The target was ThiS from Actinomycetes, a small sulfur carrier protein of thiamine biosynthesis. The site was mostly loop, with a short helix and part of a strand alongside, and it mixed charged side chains with exposed backbone and nonpolar patches. The binder was a nanobody, numbered here sequentially along its chain. All structures and outcomes came from computational prediction rather than measurement, so real binding may differ.

Target sequence: MTATVNGEAYAPRDGETVLDLVAARLGRPLGPDGQPLDGGRLGVAVAVDRAVVPRGSWSRTALADGQHIDIVTAVQGG

Starting nanobody: QVQLQESGGGLVQAGGSLRLSCAASGSVSSNYRMTWYRQAPGKQREWVATMSFLGILFYASSVEGRFTLSRDNAKNTVYLQMNSLKPEDTAVYYCNLLRGGVEYWGQGTQVTVSS

Co-folded model of the target and the binder:
């Protein structure tokens, strides 16, 4: 059974974390603390199984089959 | 455990090139984030370039167009090709590997660019 990301099927890779998923989805380089390495604002929040995953925990939160992952942007405009 | 070894640093004249290597050994898969940082004397450590978990390449604006990441999967080695070097590129360069929430650091390799 796969996971879902914003309601769509996703197959987690071995060793993949919330940090890796967010970085790939936003196309931004992230540090281990979830801060964008290129500067500027990130403006997203993540929940796994309806529980918020704080940005500082993204790098230590493994993706697993059966998870329901929501990535929500809070940034208006560019 | 994963161990990282940087190499390829040295003294070069401005306008010259160097290729840094970061070789990973131990129990490491091909899926990891690899980042180069640098630190000049008296300055904060600075992000240089990242190869993401999925292999997407990112560069700091100060090096984009001059530095290129690549990877040799057979050797578990990531390279930083540094062209058109400037004196402000002088620093100790560190490689950093992140996988599964665990961070590994190399010991660093000195790059010195003379004017």
């Amino acid at each position: 059974m796969t996971a879902t990301v914003n309601g769509e099927a996703y197959a987690p890779r071995d060793g993949e974390t919330v940090l890796d998923l967010v970085a790939a989805r936003l196309g931004r380089p992230l540090g281990p603390d979830g801060q964008p390495l290129d500067g500027g604002r990130l403006g997203v929040a993540v929940a796994v199984d309806r529980a918020v995953v704080p940005r500082g925990s993204w790098s230590r939160t493994a993706l697993a089959d059966g998870q329901h992952i929501d990535i929500v942007t809070a940034v208006q405009g560019g | 455990q994963v161990q990282l070894q940087e190499s390829g640093g040295g003294l070069v004249q401005a306008g010259g090139s160097l290729r840094l290597s970061c070789a990973a050994s131990g129990s490491v898969s091909s899926n990891y984030r690899m980042t180069w940082y640098r630190q000049a004397p008296g300055k904060q450590r600075e992000w240089v370039a990242t190869m993401s978990f999925l292999g997407i390449l990112f560069y700091a604006s100060s090096v984009e167009g001059r530095f290129t990441l690549s990877r040799d999967n057979a050797k578990n080695t990531v390279y930083l090709q540094m062209n058109s070097l400037k004196p402000e590129d002088t620093a100790v360069y560190y490689c950093n590997l992140l996988r599964g929430g665990v961070e590994y650091w190399g010991q660093g390799t000195q790059v010195t660019v003379s004017s």

In the starting model, the nanobody's CDR2 residues F53 and L54 lay against the target's R13, with F53 also covering G15, E16 and D20. Framework W47 and CDR2's F58 flanked target P29, while R33 of CDR1 hydrogen-bonded to the backbone of target L30. From CDR3, R99 engaged target D14, G101 bonded to S59, and L98 and E103 rested on P32. Each variant was built on, and compared with, the best design so far, called the template.

Relative to the starting template, T50V/G101E made the nanobody a far poorer predicted binder. T50 in CDR2 had grazed the target's P29 and L37, and G101 had shared a backbone-to-backbone hydrogen bond with target S59. The variant could not be placed reliably on the target, so there were no new contacts to read, and neither substitution could be blamed alone.

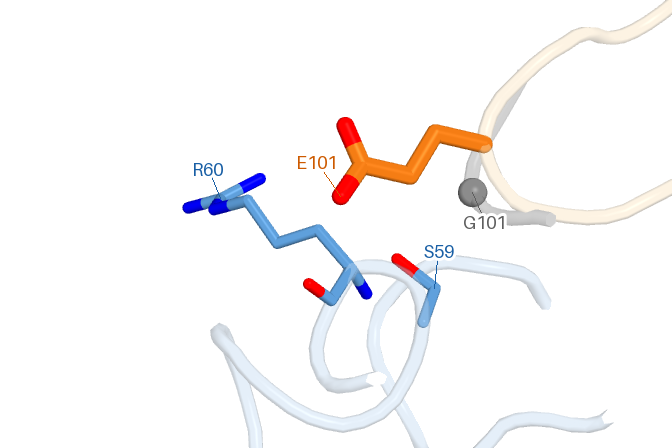
Close-up of G101E near target S59 and R60, with the old side chain gray, the new one orange and target residues blue, as in all the close-ups. Dashes in these pictures mark polar contacts in a single prediction; the description keeps to bonds found in a majority of the models.

With L98I in CDR3, modelled binding held steady. Isoleucine kept the leucine's contact with target P32 and reached S59 as well. Elsewhere, R33 and R99 picked up contacts with the target's L19 and G15, while G101 lost its bond to S59 and W47 left D38. Gains and losses apparently cancelled, and L98 stayed.

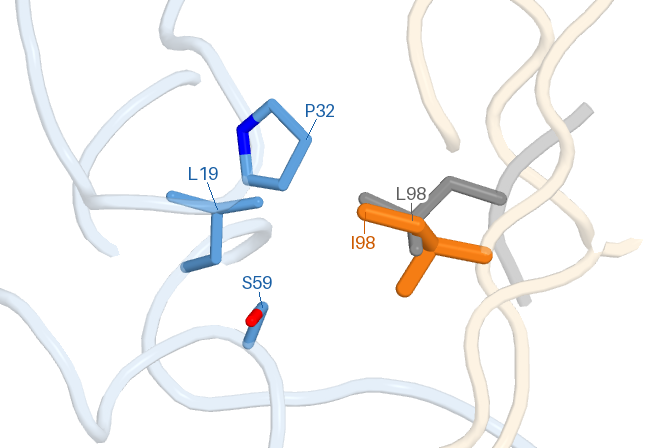
Close-up of L98I with target L19, P32 and S59.

The predicted effect of T50W was to reduce target engagement. Where threonine had only skimmed the surface, tryptophan lay against the target's A23 and P29 and hydrogen-bonded to the L30 backbone. The nanobody's W47 traded its contact with target D38 for a bond to the L37 backbone. These contacts did not explain the decline, though so large a ring may have been hard to accommodate.

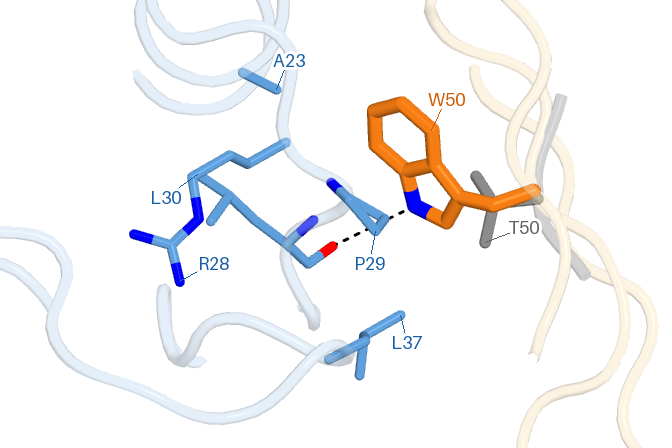
Close-up of T50W with target A23, R28, P29, L30 and L37.

F53P gave a poorer predicted binder than the template. The phenyl ring had spread across the target's R13, G15, E16 and D20, whereas proline reached only D20. Losing that broad cover was the likely cost, and proline may also have constrained CDR2.

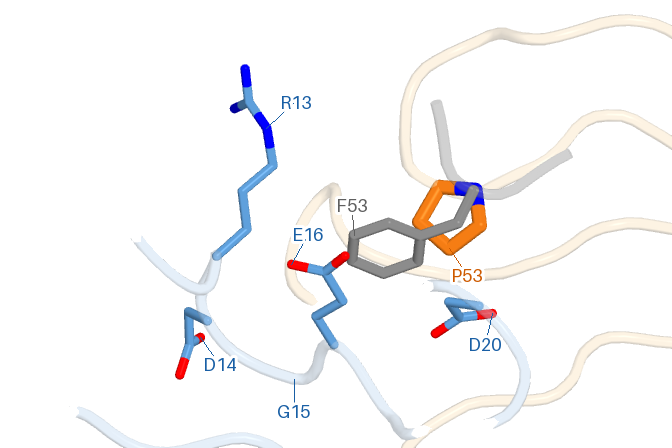
Close-up of F53P with target R13, D14, G15, E16 and D20.

When G100Y was tried in CDR3, modelled binding rose. Glycine had made only glancing contact with the target's G15, T17 and S59, and tyrosine settled against G15 and T17. A side chain here plausibly covered surface that glycine left open, and may have steadied the loop. This variant became the template.

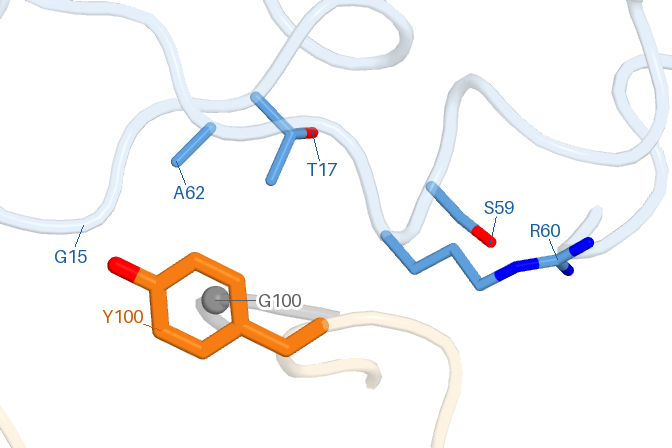
Close-up of G100Y with target G15, T17, S59, R60 and A62.

For L54F/Y100S, predicted engagement was comparable to the template's. Phenylalanine extended position 54 from target R13 alone to E16, D20 and A24, while serine gave up the tyrosine's close fit on G15 and T17. The nanobody's R99 regained a salt bridge to target D14, and its I56 slipped off A24. A gain at one position may have offset a loss at the other, but the pair could not show this, and neither was kept.

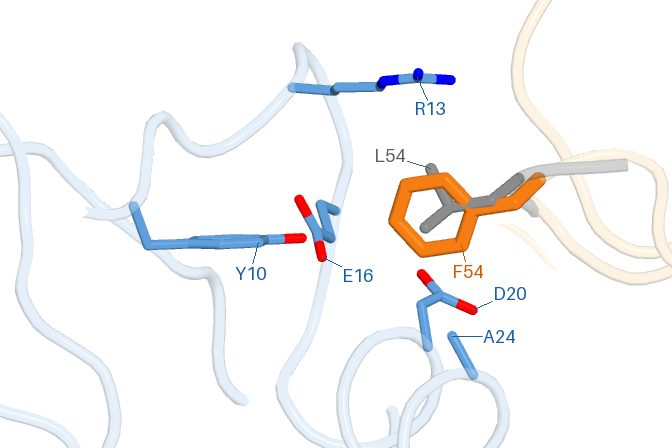
Close-up of L54F with target Y10, R13, E16, D20 and A24.

L54H made the nanobody a better predicted binder. Histidine reached the target's R13, E16, D20 and A24, just as phenylalanine had, and also hydrogen-bonded to Y10 and E16. A ring that can donate and accept hydrogen bonds seemed better matched to this polar corner than leucine was. H54 joined Y100 in the template.

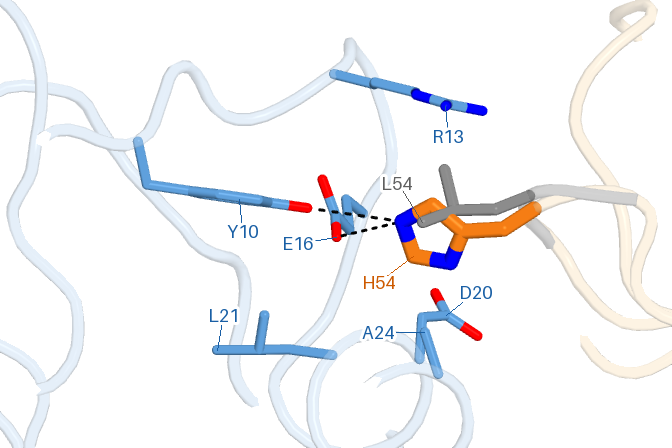
Close-up of L54H with target Y10, R13, E16, D20, L21 and A24.

With G101A, modelled binding dropped. Alanine touched target R60, and the neighbouring Y100 gained a hydrogen bond to target D14, but the glycine's backbone bond to S59 was gone. Since L98I had lost that bond without a net penalty, the bond may not have been the whole story. The loop perhaps needed glycine's conformational freedom or lack of bulk.

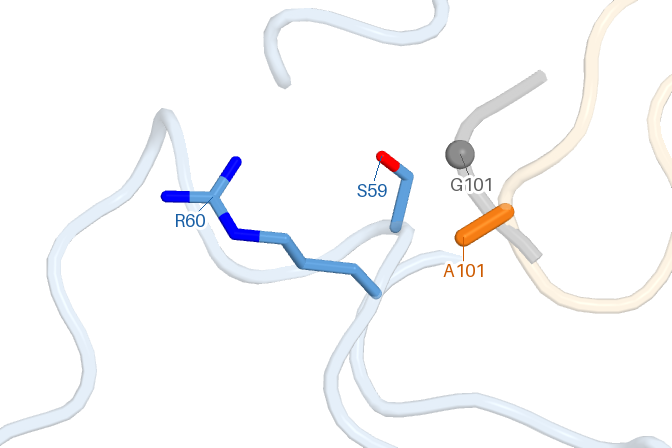
Close-up of G101A with target S59 and R60.

R33Q/Y100A improved predicted engagement. In the template, R33 no longer held the target's L30 backbone and merely brushed D20; glutamine restored the L30 hydrogen bond. Alanine, in turn, only grazed the G15 and T17 surface that tyrosine had covered. Elsewhere, T50 closed on target P29, R99 bonded to the D14 backbone, and H54 gained a hydrogen bond to R13 while leaving D20. The shorter, neutral amide may have let the interface seat better, but the credit could not be divided. Both substitutions were carried forward, so the tyrosine was evidently dispensable in this setting.

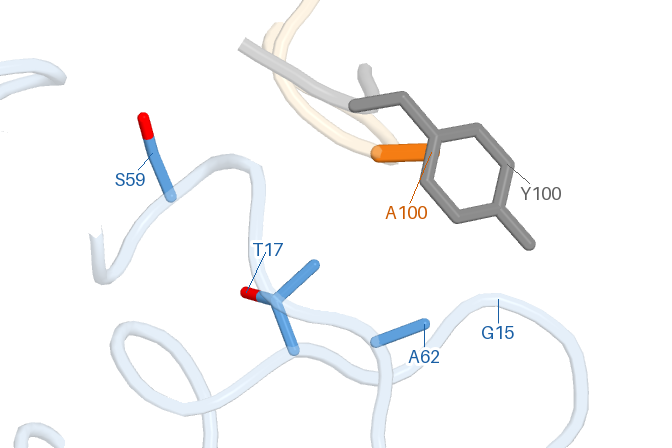
Close-up of Y100A with target G15, T17, S59 and A62.

S29D in CDR1 yielded an equivalent predicted binder. Serine had been at the fringe of target D14, and aspartate put a like charge close to it, while H54 lost its hydrogen bond to target R13. Any repulsion seemed mild, perhaps because solvent screened this edge of the interface. S29 was retained.

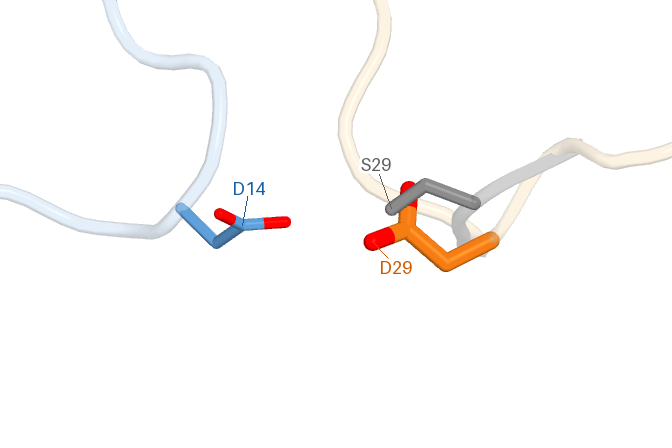
Close-up of S29D with target D14.

When F53Y/E103D was tried, modelled binding fell sharply. Tyrosine kept the phenylalanine's contacts and added hydrogen bonds to the backbone of target D14 and E16, while the shorter aspartate in CDR3 all but lost the glutamate's contact with target P32. That loss, or the cost of burying a hydroxyl, could have contributed, but the contacts did not readily account for so large a fall, and neither substitution was tested alone.

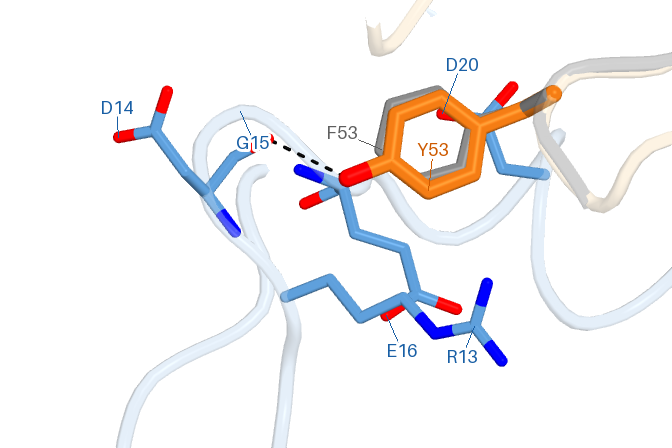
Close-up of F53Y with target R13, D14, G15, E16 and D20.

Predicted engagement was greatly reduced by F53V/G101L, and the model found no dependable placement for the nanobody. The variant removed both the ring covering the target's R13, G15, E16 and D20 and the glycine bonded to S59. Each position had already suffered from a single substitution, so either or both could have been responsible.

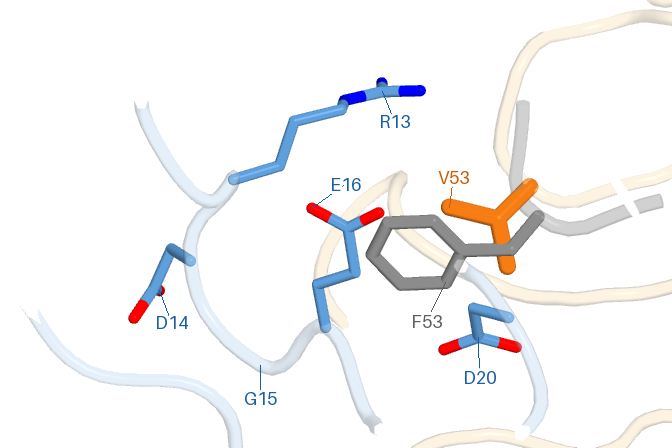
Close-up of F53V with target R13, D14, G15, E16 and D20.

Relative to the template, T35M in CDR1 gave an equivalent predicted binder. Threonine had lightly touched target L37, and methionine extended toward L30 without fitting closely against either leucine. The nanobody's T50 lost its contact with target P29. There seemed to be room for a flexible nonpolar chain but no reward for it, and T35 stayed.

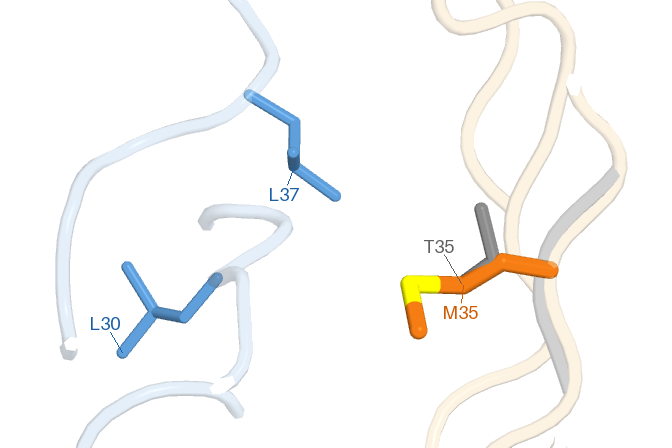
Close-up of T35M with target L30 and L37.

With T35R, modelled binding dropped. Arginine reached beyond target L37 to L30, G31 and P32, but only loosely, and found no acidic partner. Q33 lost its bond to the target's L30 backbone, H54 its bond to R13, and T50 its contact with P29. Given that methionine was tolerated, the likely problem was a bulky charged group in a nonpolar patch, unsettling its neighbours.

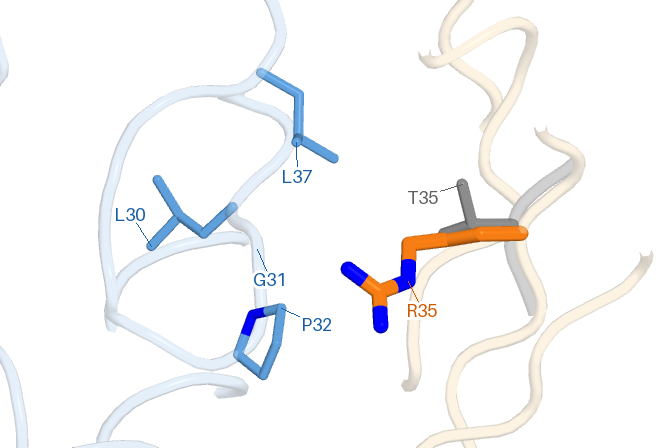
Close-up of T35R with target L30, G31, P32 and L37.

F53R greatly reduced predicted engagement. Arginine stayed against the target's G15, E16 and D20, formed a salt bridge with D20, and made hydrogen bonds involving backbone atoms at R13 and D14. However, the nanobody's N31 and R99 both lost their bonds to the D14 backbone, and R99 lost its salt bridge too. The new polar contacts apparently could not make up for the phenyl ring and the established hold on D14.

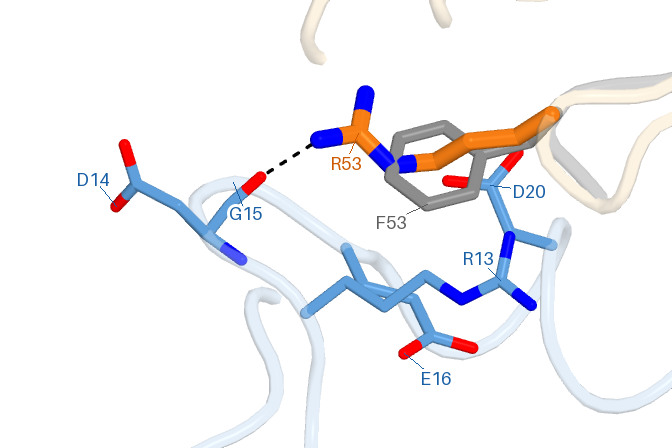
Close-up of F53R with target R13, D14, G15, E16 and D20.

I56F in CDR2 left the nanobody an equivalent predicted binder. Isoleucine and phenylalanine both rested on target A24, and the larger ring found no further partner. Either nonpolar side chain seemed enough to cover that alanine, and I56 was kept.

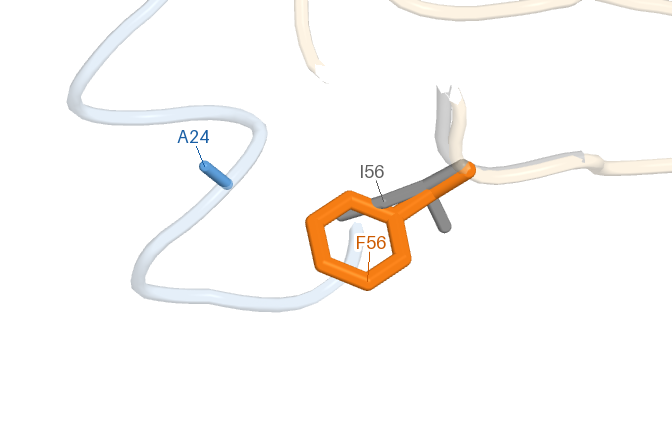
Close-up of I56F with target A24.

When T50P was tried, modelled binding fell steeply. Proline kept the threonine's contact with target P29 and added L37, but W47 came off P29 and bonded to the L37 backbone, and H54 lost its bond to R13. Proline has no backbone NH and may have distorted the strand leading into CDR2. The same W47 bond had appeared with T50W, so it may have marked a less favourable seating.

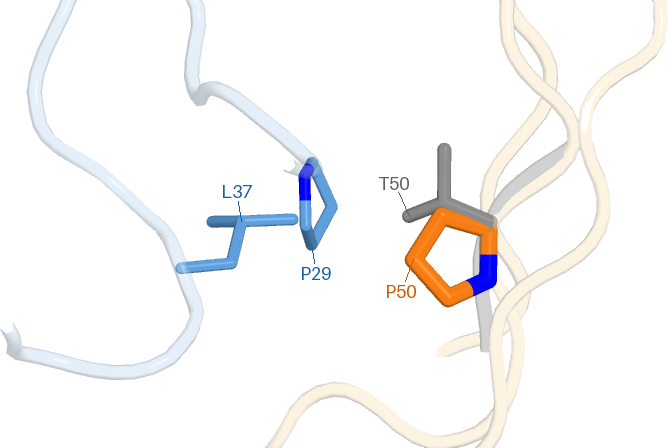
Close-up of T50P with target P29 and L37.

The predicted effect of Q33P was a large loss of engagement. Proline could not replace the glutamine's hydrogen bond to the target's L30 backbone and only skimmed D20. As with F53R, N31 and R99 lost their bonds to target D14, including the salt bridge. The spread of the damage suggested that CDR1 had changed shape, beyond simply losing a side chain.

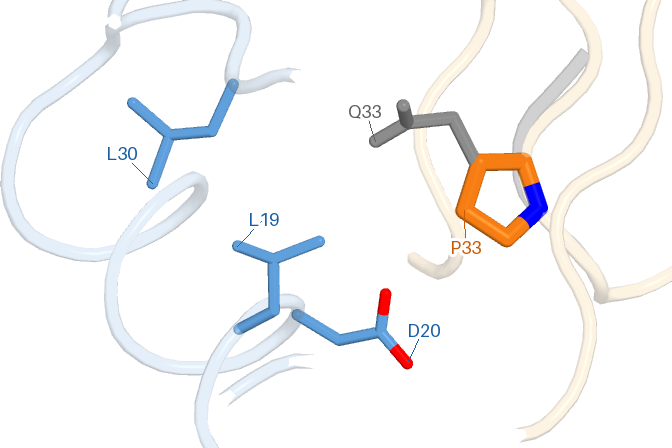
Close-up of Q33P with target L19, D20 and L30.

The best design overall carried R33Q/L54H/G100A relative to the start. It was predicted to bind far better than the starting nanobody, and its interface was modelled with confidence.

Final nanobody: QVQLQESGGGLVQAGGSLRLSCAASGSVSSNYQMTWYRQAPGKQREWVATMSFHGILFYASSVEGRFTLSRDNAKNTVYLQMNSLKPEDTAVYYCNLLRAGVEYWGQGTQVTVSS

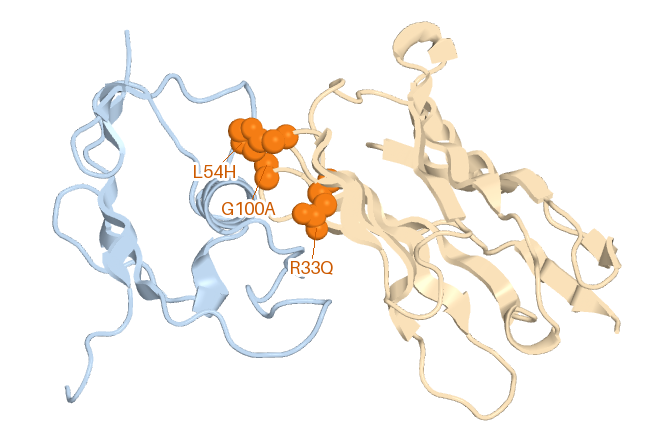
The whole final complex, with the target pale blue, the nanobody pale orange and the side chains that differ from the start shown as orange spheres.

Taken together, the predictions favoured a nanobody that covered the target's R13 to D20 stretch with phenylalanine at 53 and met Y10, R13 and E16 with a hydrogen-bonding histidine at 54. The preferred models held target D14 through N31 and R99, reached the L30 backbone with glutamine at 33, and kept glycine at 101 against S59. Around these, W47, a small T50 and F58 enclosed target P29, a nonpolar residue at 56 covered A24, and L98 and E103 lay on P32. At 100, tyrosine improved on glycine, but alanine served in the best design alongside Q33. Positions 29, 35, 56 and 98 each tolerated a substitution without predicted benefit.

The predictions argued against proline at 33, 50 or 53, arginine at 35 or 53, tryptophan at 50, and even a methyl group at 101. New contacts alone were a poor guide, since several variants made them and still fared worse, often while disturbing the hold on the target's D14, L30 or P29.